# Nanobody design against a Rhizophagus lipid transfer protein

The target is the phosphatidylglycerol/phosphatidylinositol transfer protein of Rhizophagus.

Target sequence: MTDASQLSQCSGNYPDPVIVTIIPDPPVFGQNIQFIVSLVPYITVEVGAFVDIQVNKPDMIIPFSVQQDICNDNYVNCPIPASNQQYHYTSPTYFLNGTESFTTYVKARLVNPDNTILSCVEGIFTILGGN

Starting nanobody, numbered sequentially along the chain: QVQLVESGGGLVQAGGSLRLSCAASRRTSGFNSMAWFRQAPGKEREFVAKILLELNAGTYGDSVKGRFTISRDKGKNTVYLQMDSLKPEDTAVYYCAAVTSNRDYHEAEGFDYWGQGTQVTVSS

Predicted starting complex, target first:
């Protein structure tokens, strides 16, 4: 019934809590989207950290994945030292092509170079048709 | 032996539009992302736009954001670059690039497949 575009914490324990906000929410085809990320880095986010994003669409045989090195873009200077204070950053802008509404399941994990999973969020991601 | 073939370049007046196309010679799904880069004489190659093919999600260089749109053919490894509100500063050879790795790159070194380039010239 209700489309949820917000991501919630994965099951399990992760040291660095994170909140992800999607602008606009819900996203609409033909419009730019951007993610605003709020993180409390109780464990340092090291140089070489990346976001591992998995997307499950109904017509995919294997889930699509992408790994984005957050430290080498214009938005995050790594390392993010350990702290009990919130750290905010904004993702690159993405333009969504498409015509029909669709819904997918997304899991996103912040991973240090030593493969420690610092944060994990997951949820249903719906993009509204705009054509 | 995958080849990328660009088309759609040419001469256009400032304020005009062009649509570039990049077609892969092999139709099988294998690329994670495709991108456009450009190079003007005497300058370094500049990132223009990238699309994550399965997500149909694009990102843009600061100099073209809001004016250029990257898109793809449904079910094919073909991408387009719609260039609107063209400026003389957009004059360059435009190159299509692709990569199979799931790592997200914005630098030319991250792409394994390249086209030959197509010239775009924007006159005053």
């Amino acid at each position: 019934m209700t489309d949820a575009s917000q991501l919630s914490q994965c099951s399990g324990n992760y040291p660095d809590p994170v909140i992800v906000t999607i602008i606009p929410d819900p996203p609409v085809f033909g419009q730019n989207i951007q993610f605003i990320v709020s993180l409390v880095p109780y464990i340092t986010v090291e140089v070489g950290a990346f976001v591992d994003i998995q997307v499950n669409k109904p017509d995919m045989i294997i889930p699509f994945s992408v790994q984005q090195d957050i430290c080498n873009d214009n938005y995050v200077n790594c390392p993010i030292p350990a702290s009990n204070q919130q750290y905010h950053y904004t993702s690159p802008t993405y333009f969504l092509n498409g015509t029909e509404s669709f819904t997918t399941y997304v899991k996103a994990r912040l991973v240090n170079p030593d493969n420690t999973i610092l944060s994990c969020v997951e949820g249903i991601f719906t993009i509204l048709g705009g054509n | 032996q995958v080849q990328l073939v660009e088309s759609g370049g040419g001469l256009v007046q400032a304020g005009g539009s062009l649509r570039l196309s990049c077609a892969a010679s092999r139709r099988t799904s294998g690329f994670n992302s495709m991108a456009w880069f450009r190079q003007a004489p005497g300058k370094e190659r500049e990132f223009v736009a990238k699309i994550l093919l399965e997500l149909n999600a694009g990102t843009y260089g600061d100099s073209v954001k809001g004016r250029f749109t990257i898109s793809r053919d449904k079910g094919k490894n073909t991408v387009y670059l719609q260039m609107d509100s063209l400026k003389p500063e957009d004059t360059a050879v435009y190159y299509c690039a692709a990569v199979t790795s799931n790592r997200d790159y914005h630098e030319a070194e991250g792409f394994d497949y390249w086209g030959q380039g197509t010239q775009v010239t924007v006159s005053s």

Every structure here is computed, and every verdict on binding comes from a prediction about the interface rather than a measurement.

## CDR3 and CDR2

Is there any predicted binding penalty from Y105→R in the binder's CDR3? None; it is a bonus. Neither the tyrosine nor the arginine keeps a steady contact with the target, so the contacts do not explain the gain. The mutation stays, and this design becomes the parent sequence for the next step.

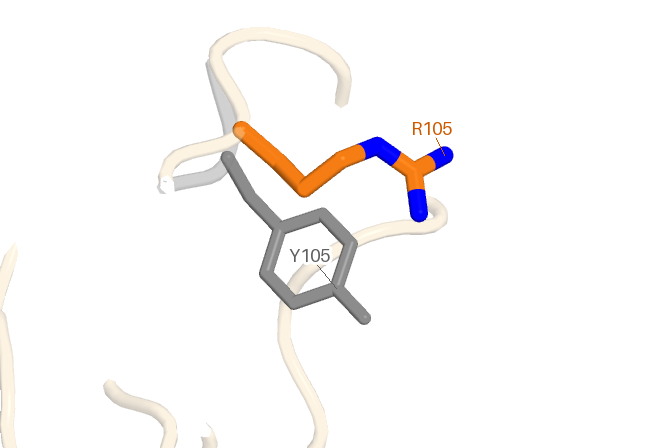
Y105→R, with no target residue near enough to draw; in the close-ups, old side chains are gray, new ones orange and target residues blue. In every panel, a dashed line is a polar contact in that particular model; the text follows the consensus of the predictions, so the two can differ.

Does T59→V/R103→K strengthen or weaken the modelled complex? It weakens it greatly. In the parent sequence, T59 of CDR2 rests against target Y94, while R103 of CDR3 only grazes target Q67 and D69. Both mutations look mild, one removing a hydroxyl and the other keeping a positive charge, yet the variant cannot be placed reliably on the target. We cannot tell which is responsible, and both are dropped.

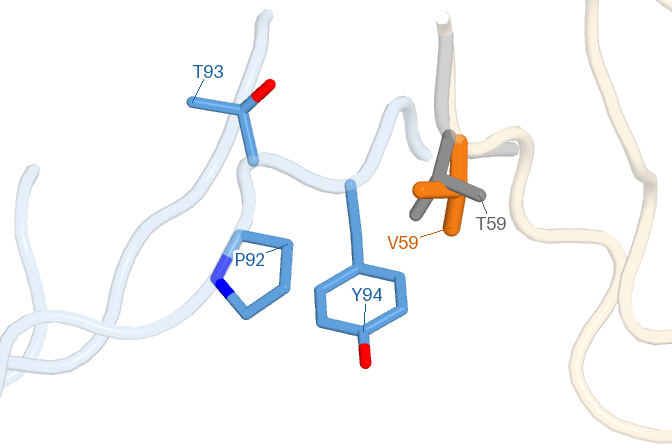
T59→V beside target P92, T93 and Y94, with the variant laid onto the earlier design's pose.

Would G58→K in CDR2 be expected to raise or lower binding? Lower it, most likely, and by a lot. The backbone of G58 hydrogen-bonds to the backbone of target F95, which lies in a strand. With lysine, no dependable binding arrangement emerges. Backbone pairing brings two chains close together, so there may be no room for a long side chain. Glycine stays.

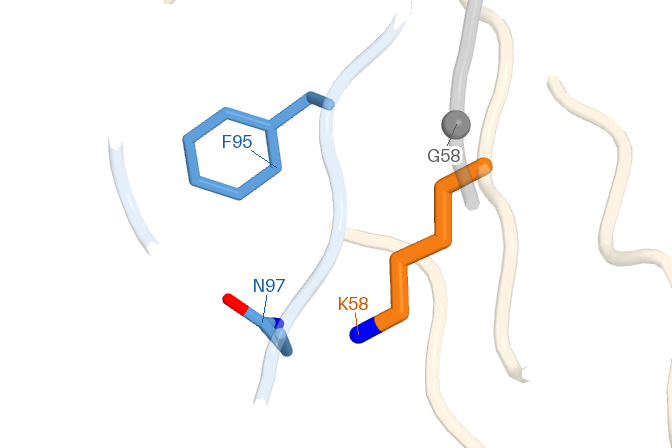
G58→K near target F95 and N97.

Would L52→H/N102→D tighten or loosen the predicted grip? Loosen it severely. In CDR2, L52 lies against target V66. In CDR3, N102 hydrogen-bonds to target S65 and both pairs backbones with and leans on Q67. The variant has no trustworthy placement. A polar ring against valine could be at fault, as could a charge where a neutral amide sat. This step cannot separate them, and neither is kept.

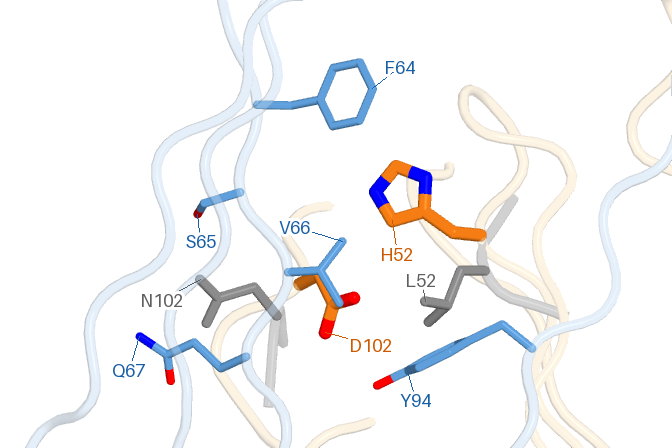
L52→H/N102→D among target F64, S65, V66, Q67 and Y94.

## CDR2 along the target's strands

Is the predicted effect of G58→A on affinity enhancing, neutral or detrimental? Neutral. Alanine preserves the backbone hydrogen bond to target F95 and adds no new contact. A methyl group apparently fits where lysine does not, but without a clear gain, the parent sequence keeps glycine.

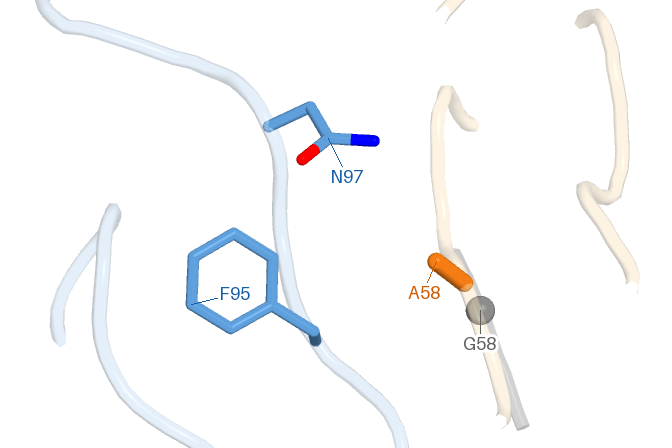
G58→A near target F95 and N97.

Does A57→V carry any computed binding penalty? None, and no bonus either. In the parent sequence, A57 only brushes target L96, whereas valine settles against both L96 and F29. These nonpolar neighbors suit valine, but additional contact need not improve the prediction. The mutation is left behind.

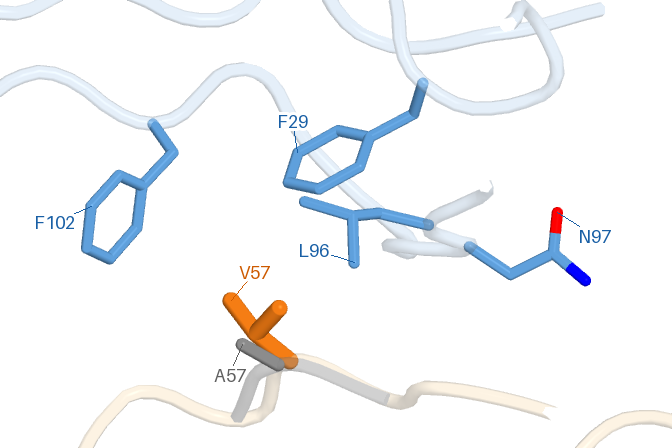
A57→V among target F29, L96, N97 and F102, with the old binder laid onto the new pose.

Is L52→E predicted to strengthen or weaken the complex? To weaken it sharply. Leucine offers target V66 a hydrocarbon surface, and with glutamate the model finds no convincing way to dock the binder. Valine cannot compensate a carboxylate for the water it would shed, which is a plausible cause. The earlier variant containing H52 also fits a preference for a nonpolar residue here. Leucine remains.

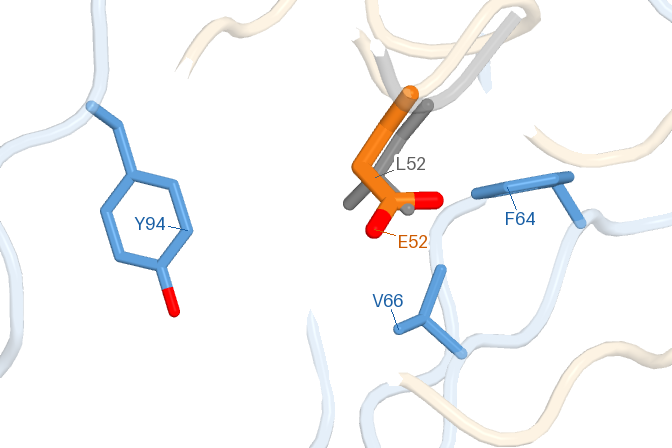
L52→E near target F64, V66 and Y94.

Should we expect L55→W to raise or lower binding? Lower it, and steeply. The binder's L55 nestles against the target's V55 and F64, while the tryptophan variant has no reliable docked position. Both side chains are hydrophobic, so the likely problem is shape: a broad, rigid indole may not fit where a branched leucine does. The parent sequence is unchanged.

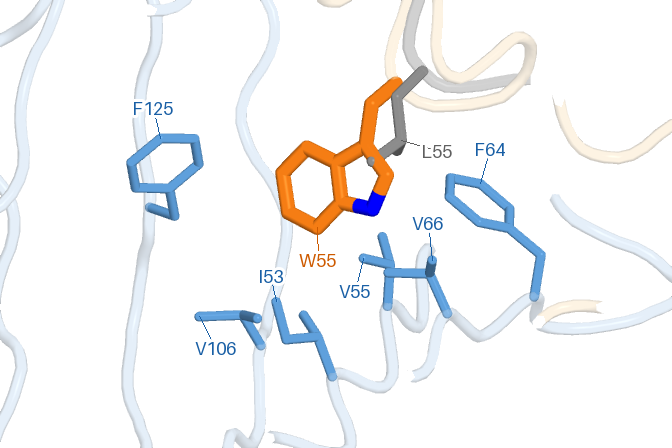
Binder L55→W among target I53, V55, F64, V66, V106 and F125.

Would G58→Y tighten or loosen the modelled hold on the target? Loosen it drastically. Where glycine pairs with the backbone of target F95, tyrosine leaves the whole placement uncertain. It shares this result with lysine despite having no charge, while alanine is tolerated, which points to size as the constraint. Tyrosine is discarded.

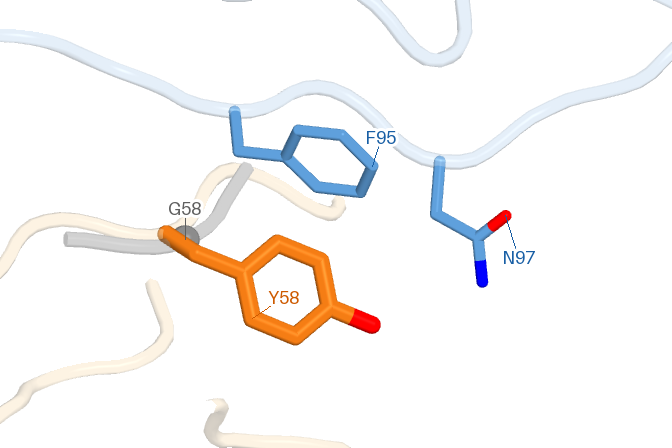
G58→Y near target F95 and N97.

How should we classify N56→Y/T59→L for predicted affinity: enhancing, neutral or detrimental? Strongly enhancing. N56, hydrogen-bonded to target N97 in the starting design, only skims it in the parent sequence. Tyrosine pairs backbones with N97 and lies against N97 and G98 in a target loop. L59 meets target Y94 as threonine does, but with a larger nonpolar side chain.

Elsewhere, binder E54 gains a salt bridge to target K57, framework K74 gains one to target E100, and binder D104 gains a hydrogen bond to target Y94. Framework Y60 loses its contact with target F95. The binder seems to seat itself better overall, although neither mutation can take the credit alone. Both enter the parent sequence.

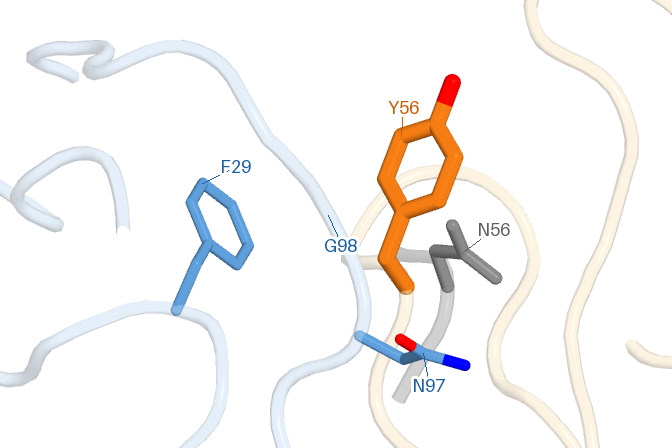
N56→Y beside target F29, N97 and G98.

## CDR1 and the strand from F64 to Q67

Is any binding penalty predicted for N32→H/Y56→D/L59→T? Yes, a penalty. In CDR1, H32 keeps asparagine's contact with target F64 and its hydrogen bond to the S65 backbone, and also reaches V66. D56 keeps the backbone pairing with target N97 and adds hydrogen bonds to it, but gives up G98. T59 still touches target Y94.

Meanwhile, binder E54 loses its hydrogen bond and salt bridge to target K57, and binder K74 loses its bridge to target E100. Those losses may outweigh the local gains, but we cannot assign them to one mutation. The set is dropped.

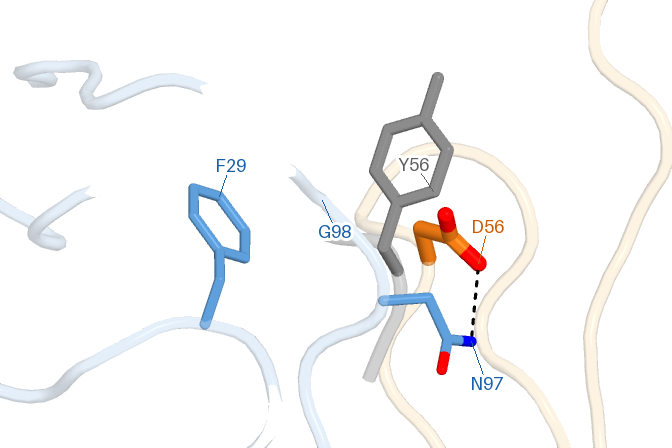
Y56→D beside target F29, N97 and G98.

Does N32→H alone strengthen or weaken the computed complex? It weakens it. Histidine retains the contact with target F64 and the hydrogen bond to the S65 backbone, and binder L55 even picks up target F102, so the contacts offer no explanation. H32 could therefore account for some or all of the previous step's penalty. Asparagine stays.

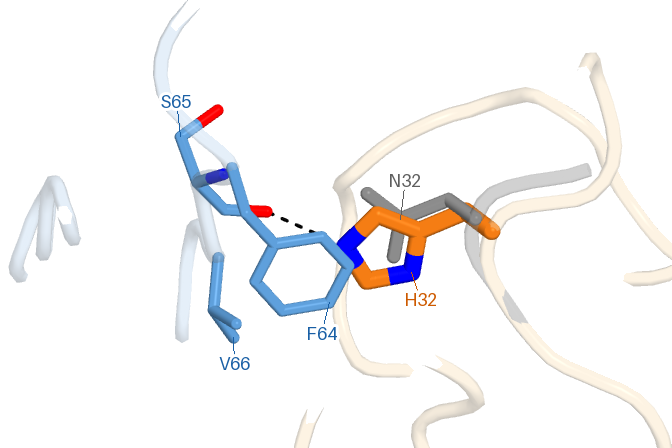
N32→H beside target F64, S65 and V66.

Would N102→I in CDR3 be expected to raise or lower binding? Neither; it would likely leave binding about the same. Isoleucine trades the hydrogen bond to target S65 for nonpolar contact with it, while still touching Q67 and pairing with its backbone. Binder D104 loses its hydrogen bond to target Y94. The amide thus appears dispensable, perhaps because the backbone pairing survives. The parent sequence retains N102.

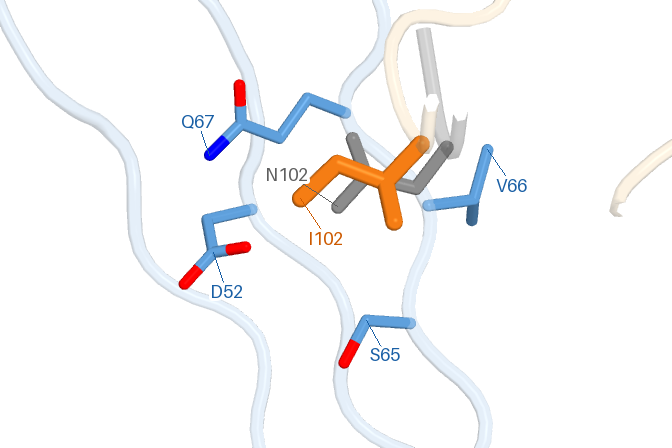
N102→I near target D52, S65, V66 and Q67.

## Around target F95 and D69

With Y56 and L59 now in place, would G58→A tighten or loosen the predicted grip? Tighten it. The backbone hydrogen bond to target F95 is present before and after, so no new contact explains the gain. Alanine is less flexible than glycine and may steady this stretch between its new neighbors. A mutation that is neutral in one sequence can help in another, and this time it is carried forward.

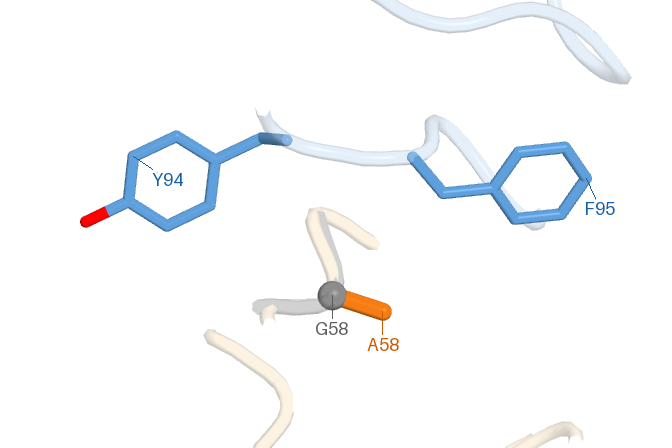
G58→A beside target Y94 and F95.

Is S33→I/V99→T/G110→Y enhancing, neutral or detrimental for modelled affinity? Enhancing. Position 33 is in CDR1, positions 99 and 110 are in CDR3, and none holds a steady target contact before or after. Yet binder R103 and R105 both gain salt bridges to target D69, and binder L52 gains contact with target Y94, while N32 loses its hydrogen bond to the target's S65 backbone. The mutations may act by reshaping the binder's loops, though their separate roles are unknown. All three join the parent sequence.

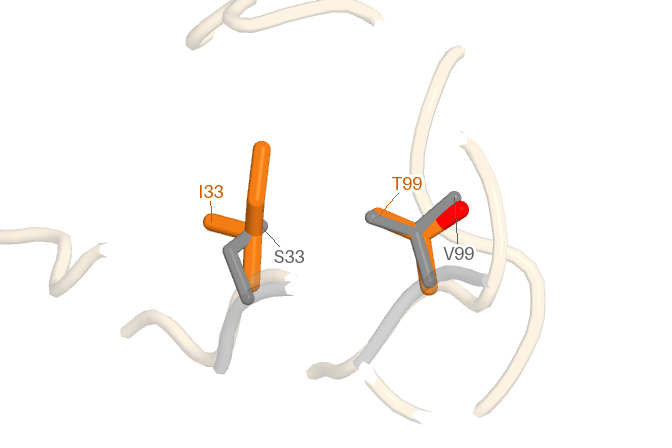
S33→I/V99→T, with no target residue near enough to draw.

Does A58→R bring any predicted binding penalty? Yes, a heavy one. Alanine holds the backbone pairing with target F95, but the arginine variant has no credible placement. Like lysine and tyrosine, arginine is probably too large for this close approach. Alanine remains.

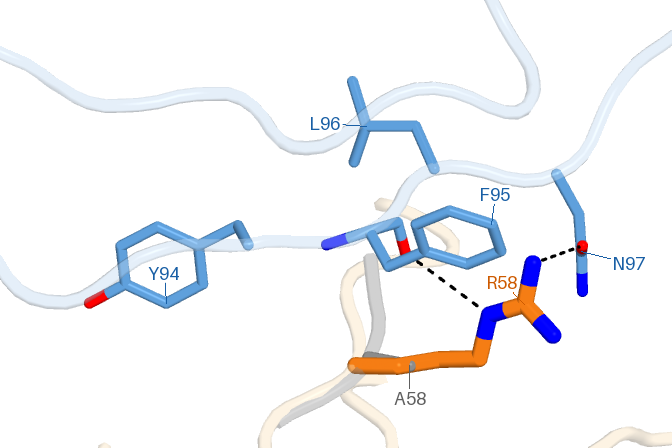
A58→R near target Y94, F95, L96 and N97.

Is R103→W expected to strengthen or weaken the complex? It does neither. Arginine forms a salt bridge with target D69. Tryptophan gives that up, spreads against target F50, Q67, Q68 and D69, and hydrogen-bonds to Q67. The broad ring contact may roughly repay the lost charge pair. The parent sequence keeps arginine.

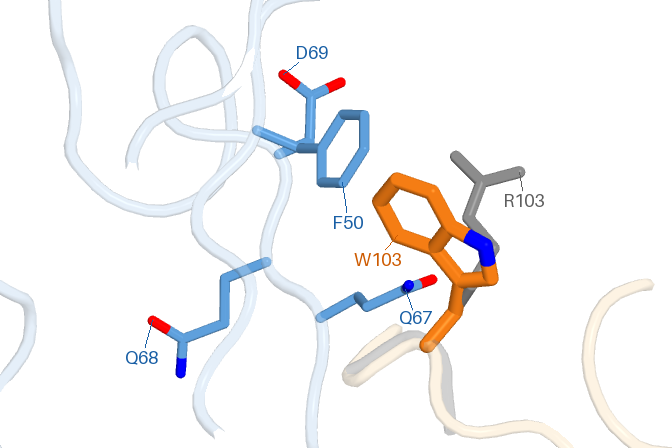
R103→W among target F50, Q67, Q68 and D69.

## The whole interface

The best design carries S33→I/N56→Y/G58→A/T59→L/V99→T/Y105→R/G110→Y. Its interface is modelled with confidence, and its predicted binding is far better than that of the start.

Final nanobody: QVQLVESGGGLVQAGGSLRLSCAASRRTSGFNIMAWFRQAPGKEREFVAKILLELYAALYGDSVKGRFTISRDKGKNTVYLQMDSLKPEDTAVYYCAATTSNRDRHEAEYFDYWGQGTQVTVSS

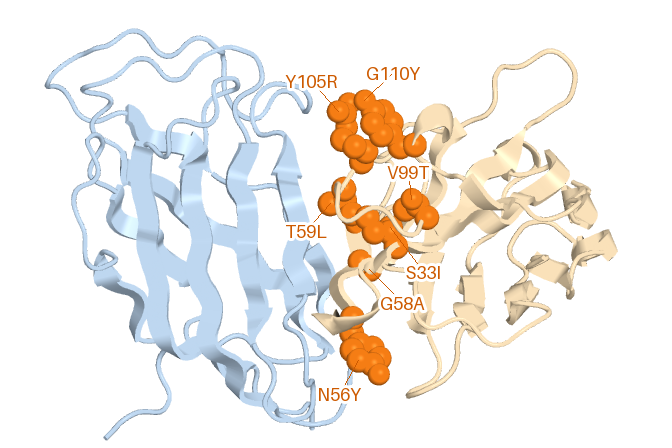
The final complex, with the target pale blue, the binder pale orange and side chains that differ from the start as orange spheres.

The predictions favor a binder that pairs backbones with two stretches of the target. In CDR2, positions 56 and 58 pair with target N97 and F95. In CDR3, positions 102 and 104 pair with target Q67. Position 58 needs a very small side chain, with alanine preferred once Y56 and L59 are present. Those two are favored as a pair, tyrosine against target N97 and G98 and leucine against Y94. Leucine also suits binder positions 52 and 55, which end up against target Y94 and F64 respectively.

Complementary charges accompany the best predictions: binder E54 with target K57, binder K74 with target E100, and binder R103 and R105 with target D69. There is latitude at binder positions 57, 102 and 103, which accept valine, isoleucine and tryptophan respectively, without gain. Residues away from the target also deserve attention, since I33, T99 and Y110 help as a group.

The predictions argue against long or bulky side chains at binder position 58, glutamate at 52, tryptophan at 55 and histidine at 32. They also disfavor the combinations T59→V/R103→K and L52→H/N102→D, without settling which mutation in each is responsible.